Client: The target is the FDX-ACB domain of the phenylalanine--tRNA ligase beta subunit from Prochlorococcus marinus subsp. pastoris.

Target sequence: PTVPKMERDINFIFNKKYLVSEIISQIKKSGTKLLENVNLIDVYDDDSFGKEFISYTFRLSYRDSEKTLLDSDIGYLHDSVVEIIEKKFSTKLR

Starting nanobody sequence: QGQLVESGGGLVQPGGSLRLSCADAGSTLGYSITGWYRQAPGKERELVARIDFSGDTGYADFVKGRFTISRDNAKSTLYLQMNSLKPEDTAMYYCAKLQNTEYARPKTYWGQGTRVTVSA

Folding the sequences together gives this model.
């Protein structure tokens, strides 16, 4: 492919009961075919409120094989992915 | 990103009760893992109780059912009801919140503390 990709990083605190594979699977399901790849790029074990919490950062790569994407092309989709993660895994950005 | 202000501390006899309050001027308690810590003189700060994003609670083992944490998101206030107080509960009590950040590791914010003294 010759068309560049667009990357977005998302960071959330999760309960450790959720597997990274579950979270990645849900992100992939929530994206359209525009979401090409999901990578775990940071893990931070935060125990300030107990040992059951952990912070993960995922890098989402969006690409359309036919055109160069702009922020406006993926904004709504990305927001919906974030909302689904919040609901499914009981976490909130704001 | 919001100031936390504790109140409700004071002097109480063993077996007594106190209710601590923590007001969040930033109105972000509903978007945070929130809780109470305490620190006695010469000791490390320790978690007392916490409440997560979905409202699930957790308590330190020393609480043994004596304390109850609650959160009122509409009033932006976190509470700690402390019953059956013992001299070893004497400490400075701090309200805290841990917030997600969008692109960086989460941050913890602290209040100034309220003093609880349990003595005969």
């Amino acid at each position: 492919p010759t068309v560049p990709k667009m990357e977005r990083d998302i960071n959330f605190i999760f309960n450790k009961k959720y597997l990274v594979s579950e979270i990645i699977s849900q992100i992939k399901k929530s994206g359209t075919k525009l979401l090409e790849n999901v990578n775990l790029i940071d893990v931070y074990d935060d125990d300030s409120f107990g040992k059951e919490f952990i912070s993960y950062t995922f890098r989402l790569s969006y690409r359309d094989s036919e055109k160069t994407l702009l922020d406006s092309d993926i904004g709504y989709l990305h927001d919906s992915v974030v909302e689904i993660i919040e609901k499914k895994f009981s976490t909130k950005l704001r | 990103q919001g100031q936390l202000v504790e109140s409700g501390g004071g002097l109480v006899q063993p077996g007594g009760s106190l209710r601590l309050s923590c007001a969040d001027a930033g109105s972000t308690l509903g978007y945070s893992i929130t809780g109470w810590y305490r620190q006695a003189p010469g000791k490390e700060r320790e978690l007392v109780a916490r409440i997560d994003f979905s409202g699930d609670t957790g308590y330190a083992d020393f609480v043994k059912g004596r304390f109850t944490i609650s959160r009122d998101n509409a009033k932006s206030t976190l509470y700690l009801q402390m019953n059956s107080l013992k001299p070893e509960d004497t400490a400075m009590y701090y309200c805290a919140k841990l917030q997600n950040t969008e692109y960086a590791r989460p941050k913890t914010y602290w209040g100034q503390g309220t003093r609880v003294t349990v003595s005969a």

Consultant: All structures and binding outcomes here are computed predictions, not laboratory measurements.

Client: With residues numbered sequentially along each chain, the first variant combines the binder mutations Y31R in CDR1 and N100F in CDR3. What happens?

Consultant: Predicted affinity decreases sharply, so the starting design remains the current lead. There, binder Y31 rests against target R94, while binder N100 nestles among target F12, I13 and L93, hydrogen bonding to T91 and the backbone of I13 and K92. The variant has no reliably placed binding mode. Arginine may repel target R94, and phenylalanine cannot reproduce an amide's hydrogen bonds, but the two effects cannot be separated.

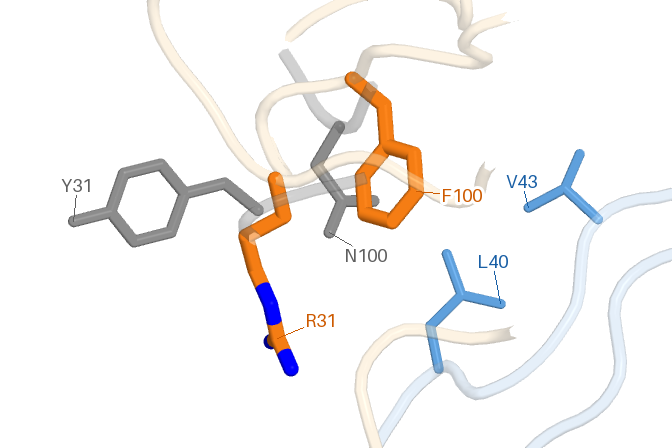
N100F and Y31R, with the old binder overlaid on the new pose, old side chains in gray, new ones in orange, and target L40 and V43 in blue. Here and below, any dashes link polar atoms that lie close in one sampled model; the text goes by what most predictions agree on, which may be fewer bonds.

Client: What about G58K in CDR2?

Consultant: Predicted affinity is essentially unchanged, and the mutation is not kept. The glycine has no lasting target contact, whereas lysine forms a salt bridge with target E52. The cost of desolvating and ordering a flexible charged side chain may offset the attraction.

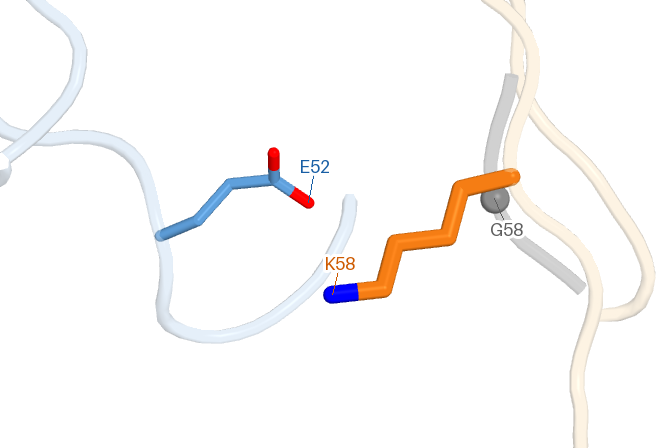
G58K beside target E52.

Client: And G58K together with G30S in CDR1?

Consultant: Predicted affinity increases, making this variant the current lead. Binder K58 again pairs with target E52, and binder residue 30 only grazes target K92, as either glycine or serine. Since G58K alone is neutral, the serine appears to matter, by itself or with the lysine. The contacts do not show why, though replacing glycine may steady the loop.

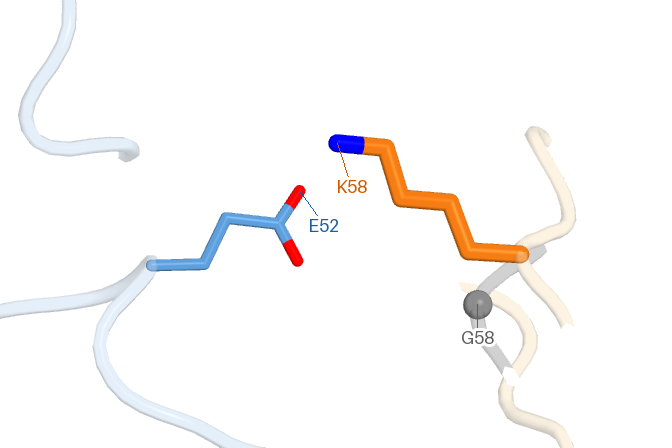
The G58K mutation of this pair, with target E52.

Client: How does R50P in CDR2 fare?

Consultant: It decreases predicted affinity, so arginine stays. Binder R50 lies against target F49 and F53 and forms a salt bridge with E52. Proline retains only the F49 contact, and the bridge from binder K58 to target E52 disappears too. Losing both charge pairs and some aromatic packing is a plausible cause, and proline may also strain the strand.

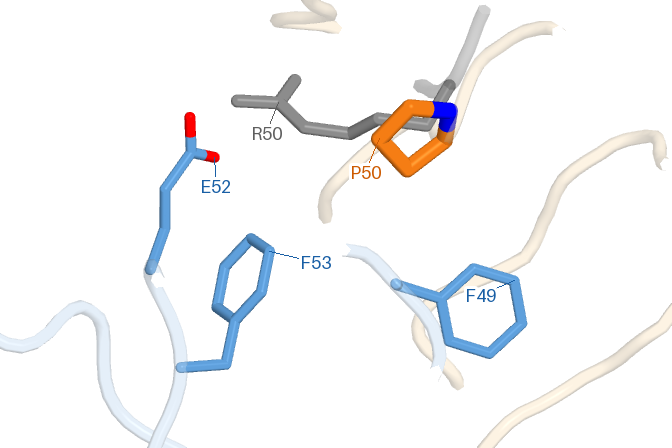
R50P with target F49, E52 and F53.

Client: What does A96M, at the base of CDR3, do?

Consultant: Predicted affinity increases, and M96 joins S30 and K58 in the current lead. The contacts offer no clear explanation. Alanine touches target F49, while methionine has no consistent target partner. Binder P106 picks up contact with F49, but binder I33 and Y37 lose theirs, and Y37 also loses its hydrogen bond to the backbone of target S48. The larger side chain might help by supporting CDR3 from within the nanobody.

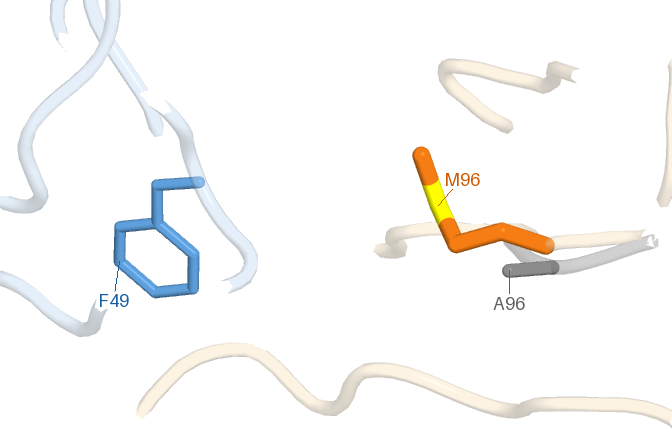
A96M near target F49.

Client: Suppose S32A in CDR1 is combined with the reversion K58G.

Consultant: Predicted affinity holds about level, and neither mutation is adopted. Binder residue 32 has no persistent target contact in either form. Glycine at 58 gives up the packing and salt bridge with target E52, while binder E102 gains a bridge to target R94, and binder Y37 and W110 engage target S48. These changes may cancel, but the result also fits the idea that the K58 bridge adds little.

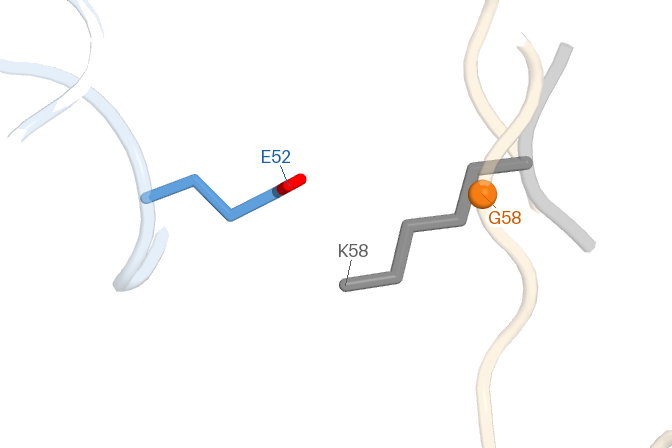
K58G alongside target E52.

Client: What comes of A104G in CDR3?

Consultant: This mutation increases predicted affinity and enters the current lead. Both alanine and glycine merely brush target N11. Elsewhere, the binder's framework residue W110 settles against target S48, and binder K58 loses its salt bridge. With so little changing at position 104 itself, one possible reading is that glycine's backbone freedom lets CDR3 sit more comfortably.

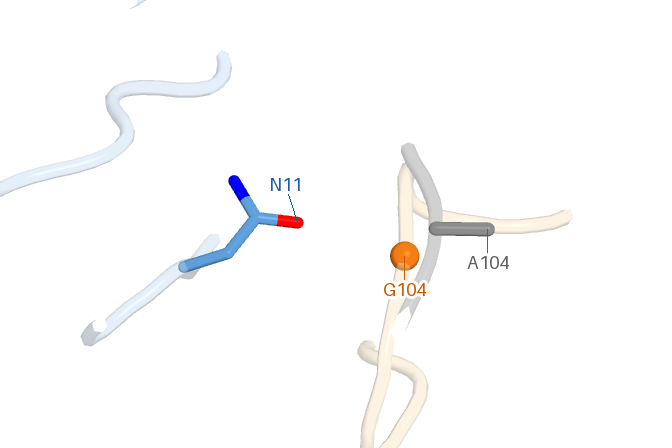
A104G next to target N11.

Client: What if K58G and M96A now restore two of the starting residues?

Consultant: There is a large decrease in predicted affinity, so the current lead keeps K58 and M96. These make only glancing contact with target E52 and S48, respectively. In the variant, G58 has no steady partner, and binder A96, I33 and Y37 all meet target F49. Meanwhile, binder N100 loses its packing against target F12 and its hydrogen bonds to T91 and the I13 backbone. Closer contact around F49 may come at the expense of that network. The earlier variants make M96A the likelier cause, though this pair does not isolate it.

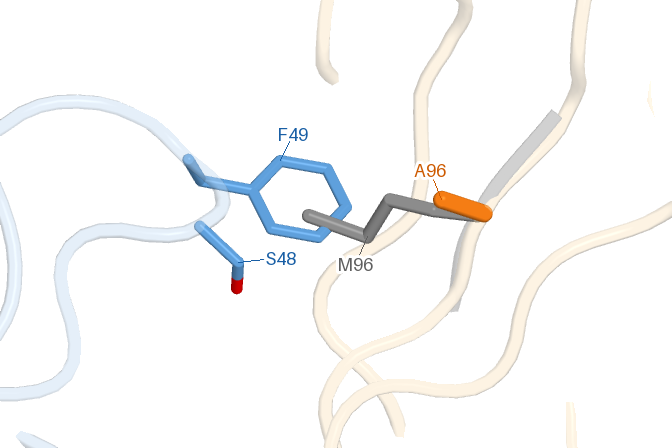
M96A with target S48 and F49.

Client: How about Q99A in CDR3?

Consultant: Predicted affinity decreases, and glutamine is retained. It only skims target I13, and alanine has no regular target contact. Binder F53 loses target K92, which binder Y31 now touches, and binder W110 comes away from target S48. Such a light direct contact hardly explains the result, so the glutamine may help position its neighbors.

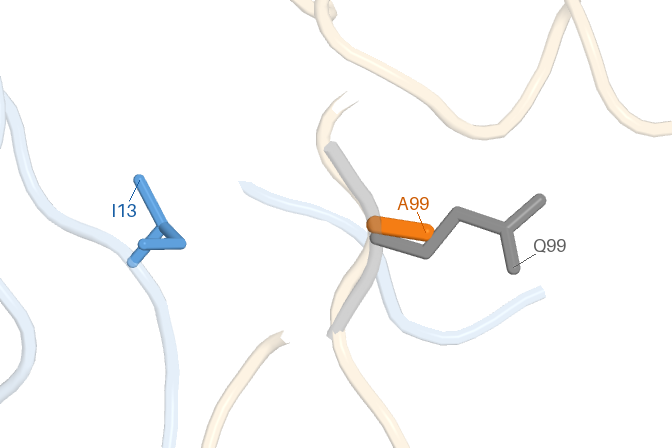
Q99A near target I13.

Client: Does I33F in CDR1 change anything?

Consultant: Predicted affinity decreases steeply, leaving the current lead as it is. Both side chains lie against target F53, so the ring finds no new partner. Around it, binder R50 loses its packing with target F53, binder Y31 loses target R94, and binder F53 loses target S90. New contacts from binder D52 and K58 apparently do not compensate. The extra bulk probably displaces neighbors that fit well around isoleucine.

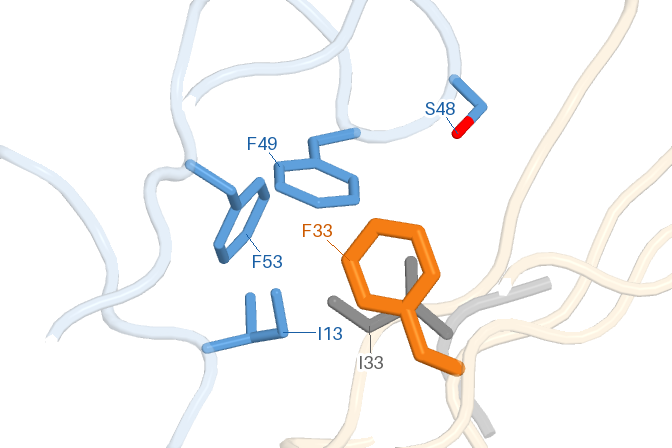
I33F with target I13, S48, F49 and F53.

Client: What is the effect of R50K in CDR2?

Consultant: Predicted affinity decreases, so R50 is kept. Lysine preserves the salt bridge with target E52 but not the packing against target F53. Taken with R50P, this suggests that charge alone is insufficient. Arginine's flat guanidinium group can lie against an aromatic ring while pairing with a carboxylate, and both replacements lose contact with that ring.

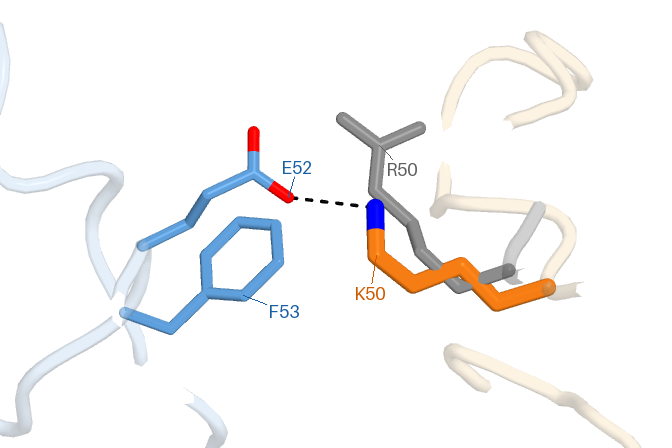
R50K beside target E52 and F53.

Client: And P106F in CDR3?

Consultant: The variant shows a large decrease in predicted affinity and is set aside. Binder P106 fits against target I13, F49 and S55, whereas with phenylalanine the complex has no dependable predicted arrangement. The site likely suits a compact ring, and proline's restricted backbone may also hold the loop in shape.

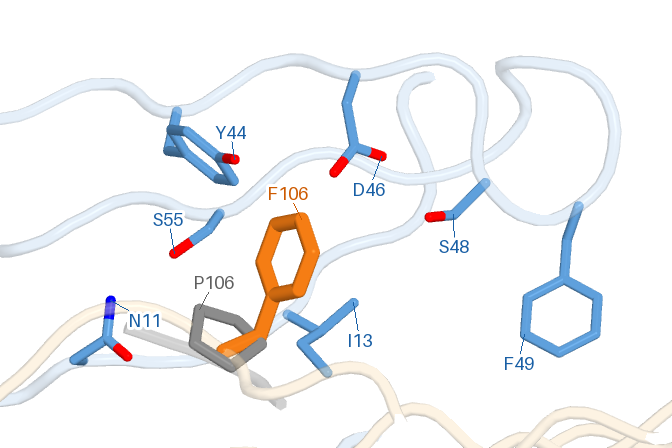
P106F with target N11, I13, Y44, D46, S48, F49 and S55.

Client: Where does K58Y in CDR2 leave things?

Consultant: With tyrosine, predicted affinity decreases, so lysine remains. The lysine scarcely reaches target E52, while tyrosine presses against both E52 and target F53. However, binder F53 loses target S90 and K92, and binder W110 loses target S48. Since exchanging glycine and lysine here can be neutral, the trouble is more plausibly the ring shifting the binder than the missing charge.

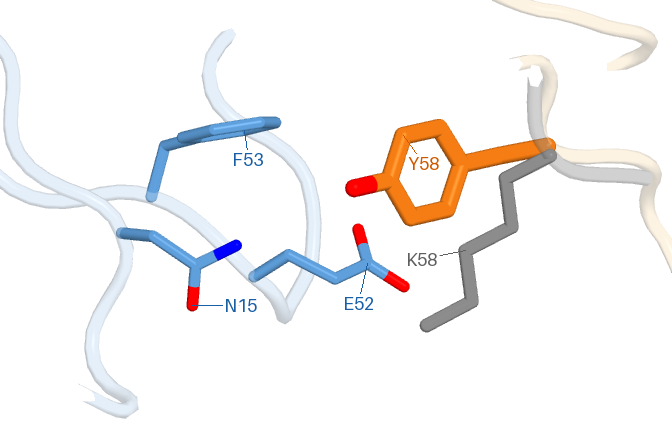
K58Y with target N15, E52 and F53.

Client: What happens with Y31D in CDR1?

Consultant: Predicted affinity decreases, and the current lead keeps its tyrosine. That residue leans on target R94. Aspartate touches both target R94 and K92 and forms a salt bridge with K92. The charges are complementary, but a broad aromatic face against arginine may be worth more than an ion pair competing with water.

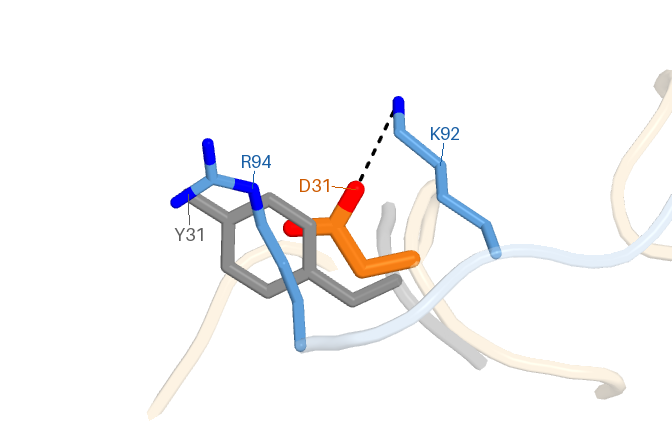
Y31D next to target K92 and R94.

Client: How does N100I in CDR3 turn out?

Consultant: It greatly decreases predicted affinity and is not carried forward. The binder adopts a different pose, with I100 against target V20 and L40 instead of the asparagine's site at F12, I13 and L93. Isoleucine is similar in size, but its side chain cannot hydrogen bond to target T91 or the backbone of I13 and K92. This suggests that the amide anchors the pose, consistent with the earlier variant containing N100F.

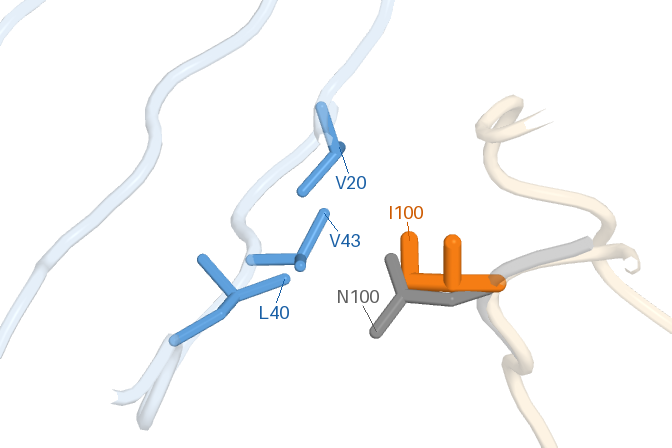
N100I, with the old binder overlaid on the new pose and target V20, L40 and V43 drawn.

Client: Which design comes out best overall?

Consultant: The one carrying G30S, G58K, A96M and A104G. Its predicted affinity is far higher than the starting design's, although confidence in its modelled interface is only moderate.

Final sequence: QGQLVESGGGLVQPGGSLRLSCADAGSTLSYSITGWYRQAPGKERELVARIDFSGDTKYADFVKGRFTISRDNAKSTLYLQMNSLKPEDTAMYYCMKLQNTEYGRPKTYWGQGTRVTVSA

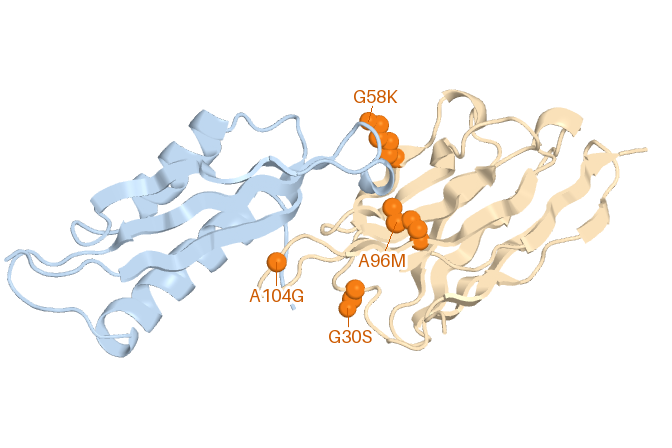
The whole final complex, with the target in pale blue, the binder in pale orange and the side chains that differ from the start as orange spheres.

Client: So what does this target want from a binder?

Consultant: The predictions favor a CDR3 that combines precise hydrogen bonds with compact hydrophobic packing. That means asparagine at 100, bonded to target I13, T91 and K92, and proline at 106, against target I13, F49 and S55. In the other loops, they favor tyrosine at 31 against target R94, a modest aliphatic side chain at 33 against target F53, and arginine at 50 to engage both target E52 and F53.

Several binder residues that no variant tests complete the modelled interface. L98 covers target I13 and F49, and R105 pairs with target D42 while resting on Y44. Binder F53 meets target I13 and the stretch from S90 to K92, binder S54 hydrogen bonds to target S90, and binder Y37, T108 and W110 gather around target S48.

The predictions also prefer binder M96, Q99 and G104, probably for their influence on loop shape, and S30 alongside K58. In the final model, the S30 backbone hydrogen bonds to target K92. They disfavor bulky rings at binder positions 33, 58 and 106, a hydrophobic residue at 100, lysine or proline at 50, and trading the tyrosine at 31 for a charge. An added salt bridge is not by itself enough to increase predicted affinity here.